# Mutating a nanobody against dynein light chain roadblock

The target was dynein light chain roadblock, from Euteleostomi.

Target sequence: MAEVDEIVKRLQAQKGVEGVIIANSEGIAIRSTLEDQHTVQYVALIQPLLVKAKKMLLEMDPSDDFTYLRVRTEKNEIIITADKEYFMVAIQKPAP

Starting nanobody, numbered sequentially along the chain: QVQLVETGGGLVQAGGSLRLSCAASGSTDRIRINGWFRQAPGKEREFVATILAKSGSTYYADSVKGRFTISRDNGKNMVYLQMHSLKPEDTAIYYCAAYARDKKDPDFLPFYWGQGTQVTVSS

Predicted complex (target, then binder):
């Protein structure tokens, strides 16, 4: 998938990005710059999280639209975007 | 380049047990991750379990934790899913799956499925 390859390269070049995963909507990883264990863990855990986040937004404000989910931890920031066919995960150092 | 064939599906009573098997052939040396997915009638395919080929580390969907065990026999190119305490909601087509890593593009994860095996759990 040339389009997916381009997106991964662009995201990985962003400041502070340490890893990128692209998965399809069924939770099948397509590309990952992370090692195998983290690839599997992120995809398996994030898919149901993303479903819940979208449902929450729909209930709270159906006139709004989901763009991305950001999870900030002590060590990093996890940015999750999705469309109909794919979701993307970026692992980034926290911005100051 | 990798072929996967599932066996062991069937009809079982609720509370029962079943063991699924997956035989891998072809370029099996490139497999890094083995797994199982399932698809219930009218639903999307969902993740069930994975096992890393190198370390043997496993990971499970919440819905099957404590009931299902994935294992791998490296010498025979076999992957298993041992299922216990089966429930009617476990009824699905179960697909054996494998990820490889490409040598020239190590971030790309070629993905392979089998044809699936039906598991039906009656109440």
């Amino acid at each position: 998938m040339a389009e997916v390859d381009e997106i991964v390269k662009r995201l990985q070049a962003q400041k502070g990005v340490e890893g990128v995963i692209i998965a399809n909507s069924e939770g099948i990883a397509i590309r990952s710059t992370l090692e195998d264990q983290h690839t599997v863990q992120y995809v398996a855990l994030i898919q149901p999280l993303l479903v819940k986040a979208k449902k929450m937004l729909l209930e709270m404000d159906p006139s709004d639209d989901f763009t991305y989910l950001r999870v900030r931890t002590e060590k990093n920031e996890i940015i999750i975007t999705a469309d109909k066919e794919y979701f993307m995960v970026a692992i980034q150092k926290p911005a100051p | 380049q990798v072929q996967l064939v599932e066996t062991g599906g069937g009809l079982v009573q609720a509370g029962g047990s079943l063991r699924l098997s997956c035989a891998a052939s072809g370029s099996t040396d490139r497999i890094r991750i083995n797994g199982w997915f399932r698809q219930a009638p009218g639903k999307e395919r969902e993740f069930v379990a994975t096992i890393l080929a190198k370390s043997g580390s496993t990971y499970y969907a919440d819905s099957v934790k404590g009931r299902f065990t994935i294992s791998r026999d490296n010498g025979k190119n076999m992957v298993y899913l041992q299922m216990h305490s089966l429930k009617p909601e476990d009824t699905a087509i179960y697909y054996c799956a494998a990820y490889a890593r490409d040598k020239k593009d190590p971030d790309f994860l070629p993905f392979y499925w089998g044809q699936g095996t039906q598991v039906t759990v009656s109440s």

All structures and binding outcomes here were computed predictions, and none was measured in an assay.

## Leu109 to Phe

The Leu109 to Phe mutant was predicted to bind far less tightly than the starting design, the first incumbent. In CDR3, Leu109 had lain against Ile30 and Arg31 of a target strand, making a backbone hydrogen bond with Ile30. The mutant had no reliable binding pose. A rigid ring may have been too bulky to let the backbones pair.

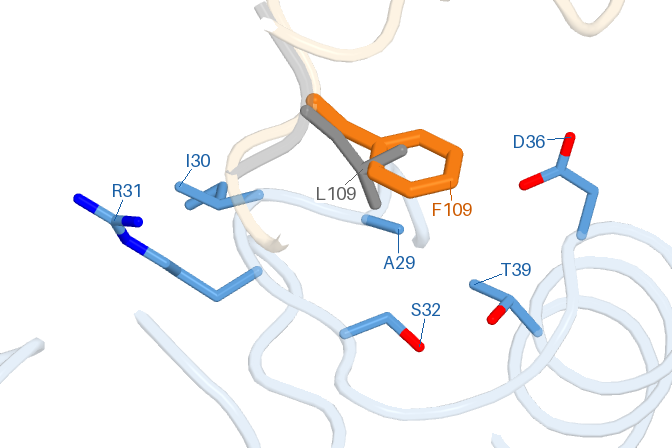
Leu109 to Phe near target Ile30, Arg31 and Ser32, with the old side chain gray, the new one orange and target residues blue. Throughout, dashed lines are the polar contacts of just the one model drawn; the text goes by what most predictions agree on, which may be fewer bonds.

## Leu52 to Val, Ala53 to Val and Phe111 to Tyr

This mutant was predicted to bind about as strongly as the incumbent, which stayed. In CDR2, Val52 kept leucine's contacts with target Asp36 and Gln37 and added Val40, while position 53 made no lasting contact in either form. In CDR3, Tyr111 added target Ile30 to the existing contact with Ile28. Binder Ser57 gained a hydrogen bond to target Gln37, but binder Tyr99 lost its hold on target Ala29. Gains and losses may have cancelled.

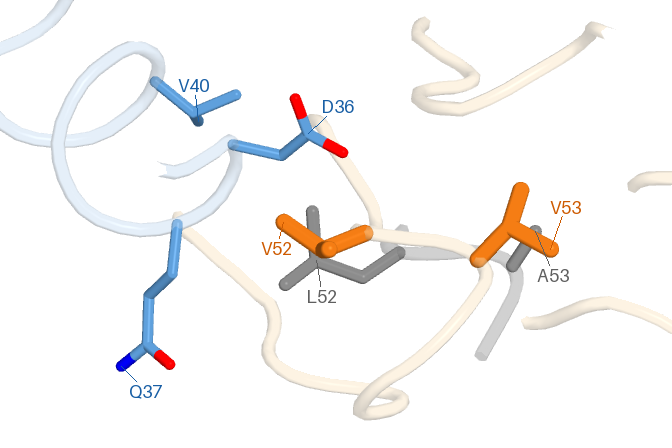
Leu52 to Val and Ala53 to Val, shown with target Asp36, Gln37 and Val40.

## Tyr59 to Phe, Leu109 to Asn and Phe111 to Leu

The predicted outcome of these mutations was a large loss of binding. Tyr59 in CDR2 had rested on target Ala44 and Leu45, Leu109 on the target strand, and Phe111 on target Ile28. The mutant could not be placed with confidence. A polar asparagine and a smaller leucine plausibly weakened the hydrophobic face of CDR3, though no mutation could be blamed individually.

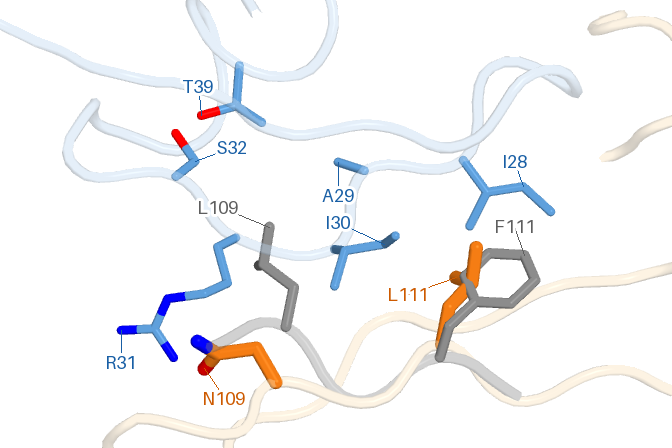
Leu109 to Asn and Phe111 to Leu, overlaid on the earlier pose near target Ile28, Ile30 and Arg31.

## Ser55 to Asn, Tyr99 to Met and Phe108 to Val

For predicted binding, this combination was beneficial, and it became the incumbent. Ser55 in CDR2 had made no stable contact, whereas the longer Asn55 hydrogen-bonded to target Gln37. In CDR3, Met99 kept tyrosine's contact with target Ile28 but lost Ala29 and its backbone hydrogen bond. Val108 only grazed target Ile30 and Arg31, where phenylalanine had packed against Ile30.

Elsewhere, framework Arg45 gained a salt bridge to target Glu26. Binder Leu52 and Tyr59 picked up target Val40, while binder Phe47 and Thr50 loosened from that helix. The new polar contacts may have outweighed the lost packing, but the credit belonged to the set.

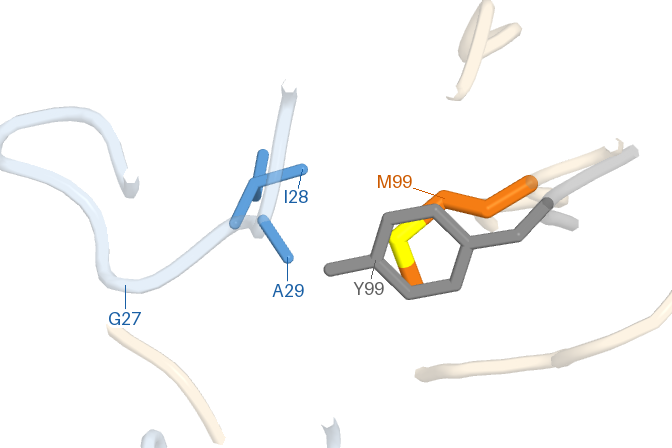
Tyr99 to Met beside target Gly27, Ile28 and Ala29.

## Arg32 to His, Ile33 to Tyr and Thr50 to Gly

Computationally, this mutant bound far less favorably than the incumbent. In CDR1, Arg32 had touched target Asp36, and Ile33 had covered Asp36 and Val40. Thr50 in CDR2 had only brushed Val40. No dependable pose emerged. Lost positive charge near the aspartate, crowding by tyrosine or a loosened backbone at glycine could each have contributed.

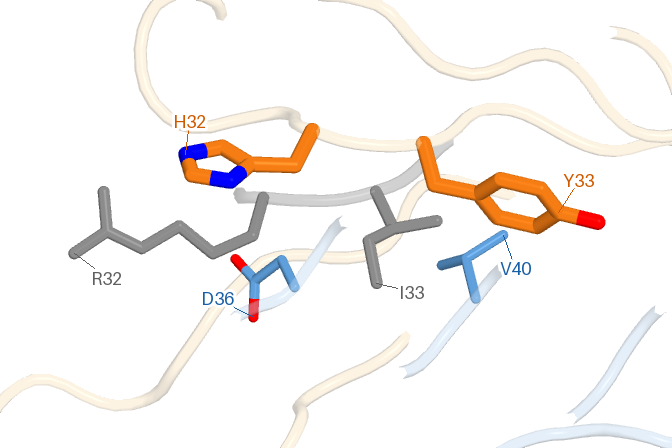
Ile33 to Tyr and Arg32 to His near target Asp36 and Val40.

## Ile33 to Pro, Thr50 to Arg and Tyr59 to Phe

The binder bearing these mutations greatly underperformed the incumbent in the predictions. All three positions had faced target Val40, and Tyr59 had also hydrogen-bonded to target Gln41. The mutant's placement was uncertain. Proline restricts the backbone, arginine brings a long charged chain and phenylalanine lacks the hydroxyl, so several explanations remained open.

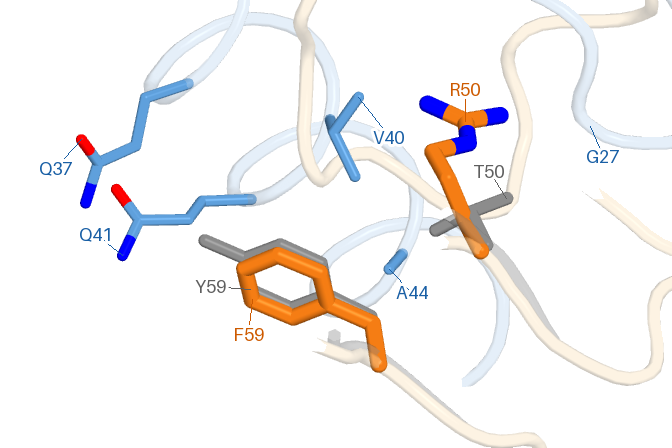
Tyr59 to Phe and Thr50 to Arg, overlaid on the earlier pose near target Val40, Gln41 and Ala44.

## Leu52 to Val

With Leu52 to Val alone, the modelled complex was tighter, and the mutation was carried forward. Valine touched target Asp36, Gln37 and Val40, just as leucine had. Binder Ser57 gained a hydrogen bond to target Gln37, and binder Phe47 and Thr50 returned to the helix, although binder Tyr59 lost its hydrogen bond to target Gln41. The shorter side chain may have let its neighbors settle closer. Its earlier, neutral showing had come with other mutations and on a different background.

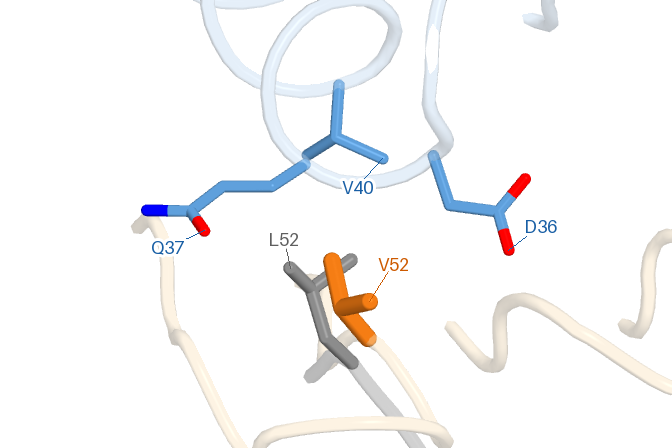
Leu52 to Val beside target Asp36, Gln37 and Val40.

## Tyr59 to Leu

The Tyr59 to Leu mutant was predicted to bind much less strongly than the incumbent. Leucine still touched target Val40 and Gln41, but binder Val52 lost target Asp36 and Val40, and binder Arg45 lost packing with target Glu26. Binder Leu109 gained target Ala29. Tyrosine's broad ring may have helped seat CDR2 on the helix.

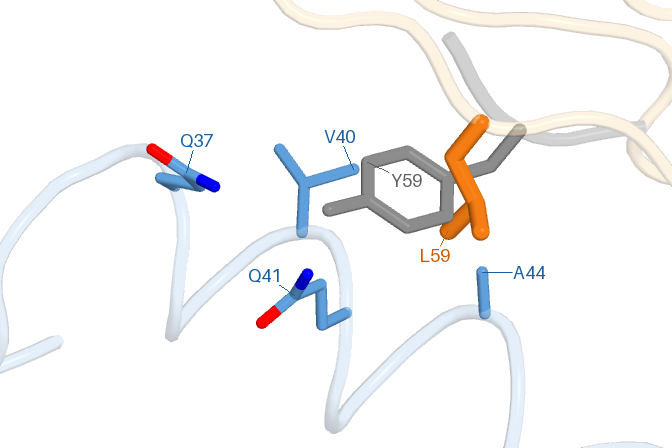
Tyr59 to Leu near target Gln37, Val40, Gln41 and Ala44.

## Ser57 to Gly

Ser57 to Gly brought essentially no change in predicted binding, and the incumbent stayed. Glycine gave up the CDR2 serine's packing and hydrogen bond with target Gln37, and binder Phe47 left target Ala44. That hydrogen bond appeared dispensable, perhaps because binder Asn55 also engaged Gln37.

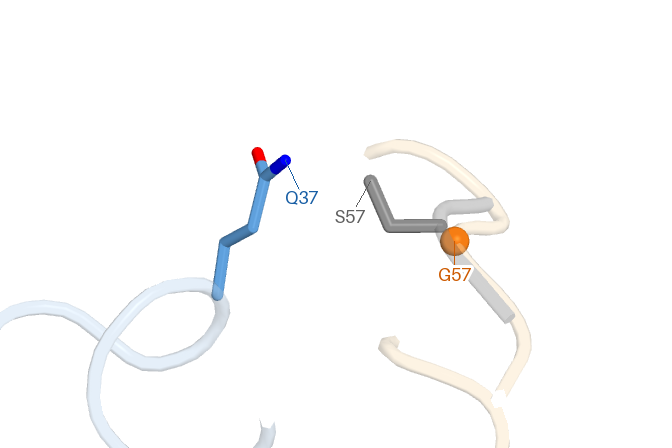
Ser57 to Gly beside target Gln37.

## Arg32 to Trp, Met99 to Glu and Asp105 to Leu

These mutations were very harmful to predicted binding. Arg32 had touched target Asp36, Met99 had lain against target Ile28, and Asp105 in CDR3 had formed a salt bridge with target Arg31. No convincing pose was found. Placing a carboxylate beside hydrophobic Ile28 and removing charges that complemented the target were plausible causes, but could not be separated.

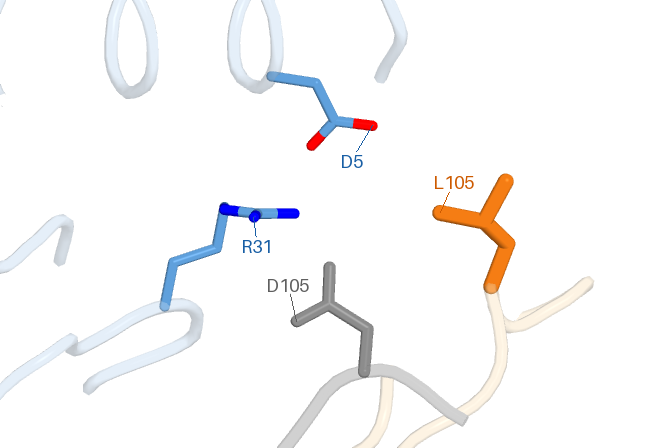
Asp105 to Leu, overlaid on the earlier pose near target Asp5 and Arg31.

## Val108 to Asp

Computationally, the Val108 to Asp mutant bound comparably to the incumbent and was not kept. Valine had rested on target Arg31, whereas aspartate only skimmed Ile30 and Arg31 and formed no salt bridge. Binder Asp107 and Leu109 gained packing on target Arg31 and Ala29, respectively, while binder Thr50 left target Val40. Position 108 seemed peripheral enough to tolerate a charge.

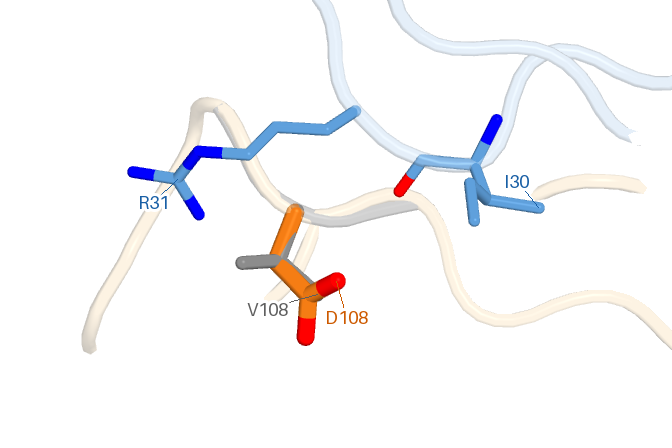
Val108 to Asp near target Ile30 and Arg31.

## Tyr59 to His

The binder bearing Tyr59 to His fell far below the incumbent in predicted binding. Histidine touched target Gln37 and hydrogen-bonded to Gln41, but gave up Val40. As in the leucine mutant, binder Val52 also lost target Val40 and binder Arg45 lost packing with target Glu26. Both results suggested that a smaller side chain could not support this arrangement, even with a new hydrogen bond.

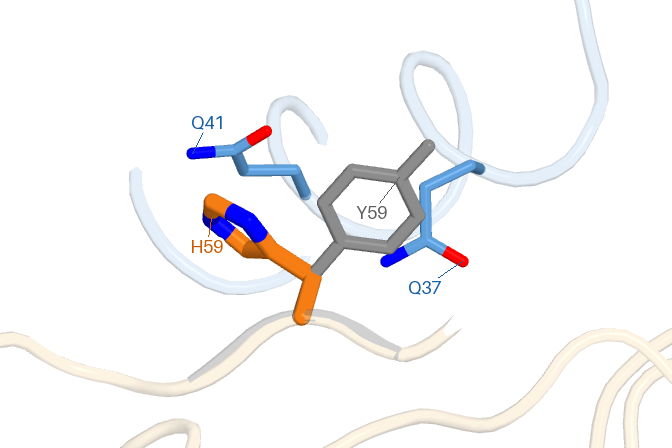
Tyr59 to His near target Gln37 and Gln41, with the old binder overlaid on the new pose.

## Phe111 to Met

The complex with Phe111 to Met was predicted to be much weaker than the incumbent's. Phenylalanine had spanned target Ile28 and Ile30, while methionine reached only Ile28. Binder Thr50 also lost target Val40, and new contacts from binder Tyr59 and Leu109 did not compensate. This hydrophobic patch seemed to suit an aromatic ring, consistent with the earlier tolerance of tyrosine.

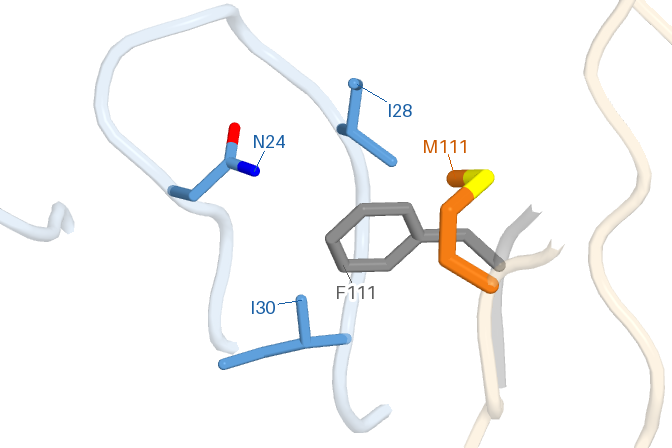
Phe111 to Met near target Asn24, Ile28 and Ile30.

## Asp107 to Thr

The Asp107 to Thr mutant was predicted to bind more strongly and became the incumbent. Like aspartate, this CDR3 threonine made a backbone hydrogen bond with target Ser32 and packed against Ser32 and Thr33. Binder Thr50 lost target Val40. The contacts did not explain the gain, although threonine's preference for extended backbones may have helped it pair with the strand.

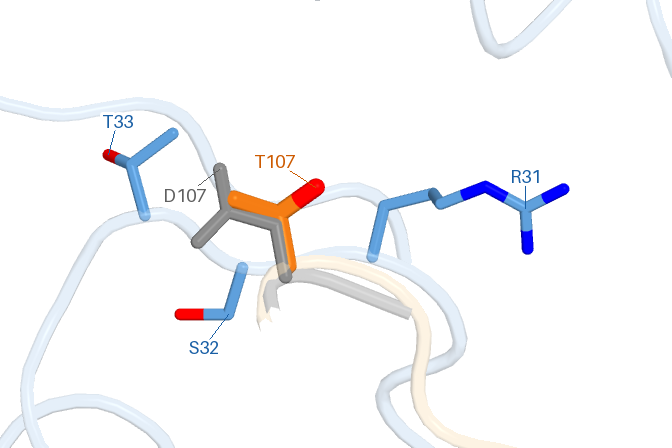
Asp107 to Thr beside target Arg31, Ser32 and Thr33.

## Arg101 to Gln

Arg101 to Gln caused a large loss in predicted binding. The CDR3 arginine had hydrogen-bonded to the backbone of target Ser32 and Leu34 and formed a salt bridge with Asp36. The mutant had no trustworthy pose. Shorter and uncharged, glutamine probably could not sustain that network.

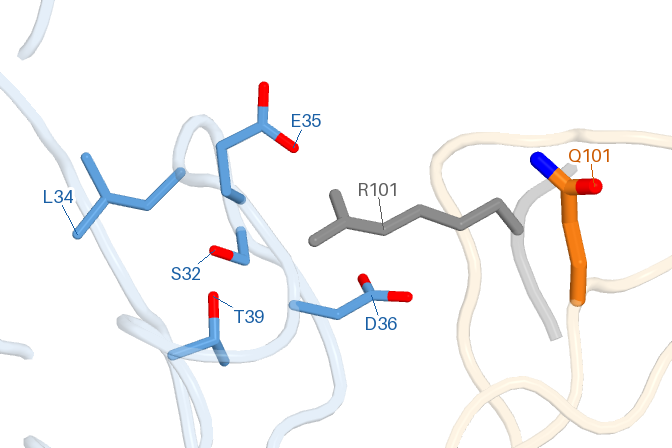
Arg101 to Gln near target Ser32, Leu34 and Asp36.

## Leu109 to Ile

Leu109 to Ile was severely harmful to predicted binding. Isoleucine kept the backbone hydrogen bond to target Ile30 and the packing on Ile30, Arg31 and Ser32, and added Ala29. Binder Arg101 gained a hydrogen bond to target Thr39. However, binder Val52 lost target Asp36, binder Ser57 lost target Gln37, and binder Asp105 came near the like-charged target Asp5. Branching closer to the backbone may have shifted the whole binder. Together with the phenylalanine result, this suggested a site sensitive to shape.

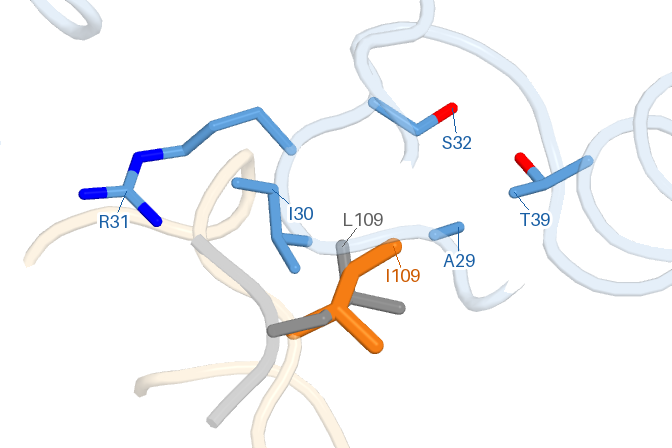
Leu109 to Ile beside target Ala29, Ile30, Arg31, Ser32 and Thr39.

## The final design and the target's preferences

The best design carried Leu52 to Val, Ser55 to Asn, Tyr99 to Met, Asp107 to Thr and Phe108 to Val. It was predicted to bind far better than the start, with a confidently modelled interface.

Final sequence: QVQLVETGGGLVQAGGSLRLSCAASGSTDRIRINGWFRQAPGKEREFVATIVAKNGSTYYADSVKGRFTISRDNGKNMVYLQMHSLKPEDTAIYYCAAMARDKKDPTVLPFYWGQGTQVTVSS

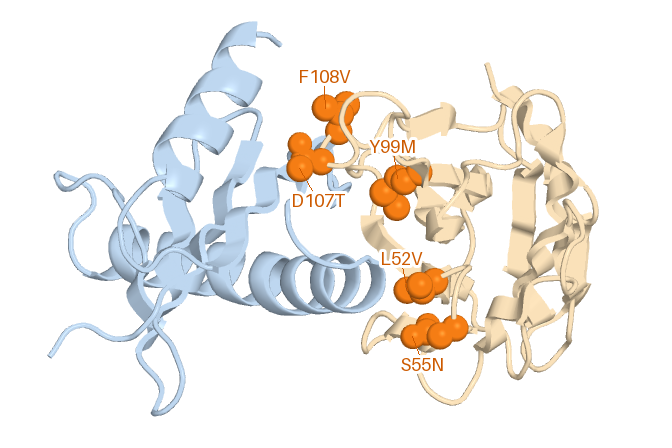
The final complex, with the target pale blue, the binder pale orange and side chains that differ from the start as orange spheres.

Along the target strand, the predictions favored backbone pairing by binder Thr107 and Leu109, with binder Arg101 linking target Ser32, Leu34 and Asp36. They favored a hydrophobic cover over target Ile28, supplied by an aromatic ring at binder position 111, Met99, and framework Phe37 and Trp113. On the target helix, they favored a compact valine at binder position 52 and a full-sized tyrosine at 59. Binder Arg32, Ile33, Arg45 and Asn55 also made contacts, but were never tested singly.

Binder positions 57 and 108 tolerated the changes tried. The predictions argued against reshaping Leu109, shrinking Tyr59, removing the ring at 111 or replacing Arg101 with a shorter, neutral residue.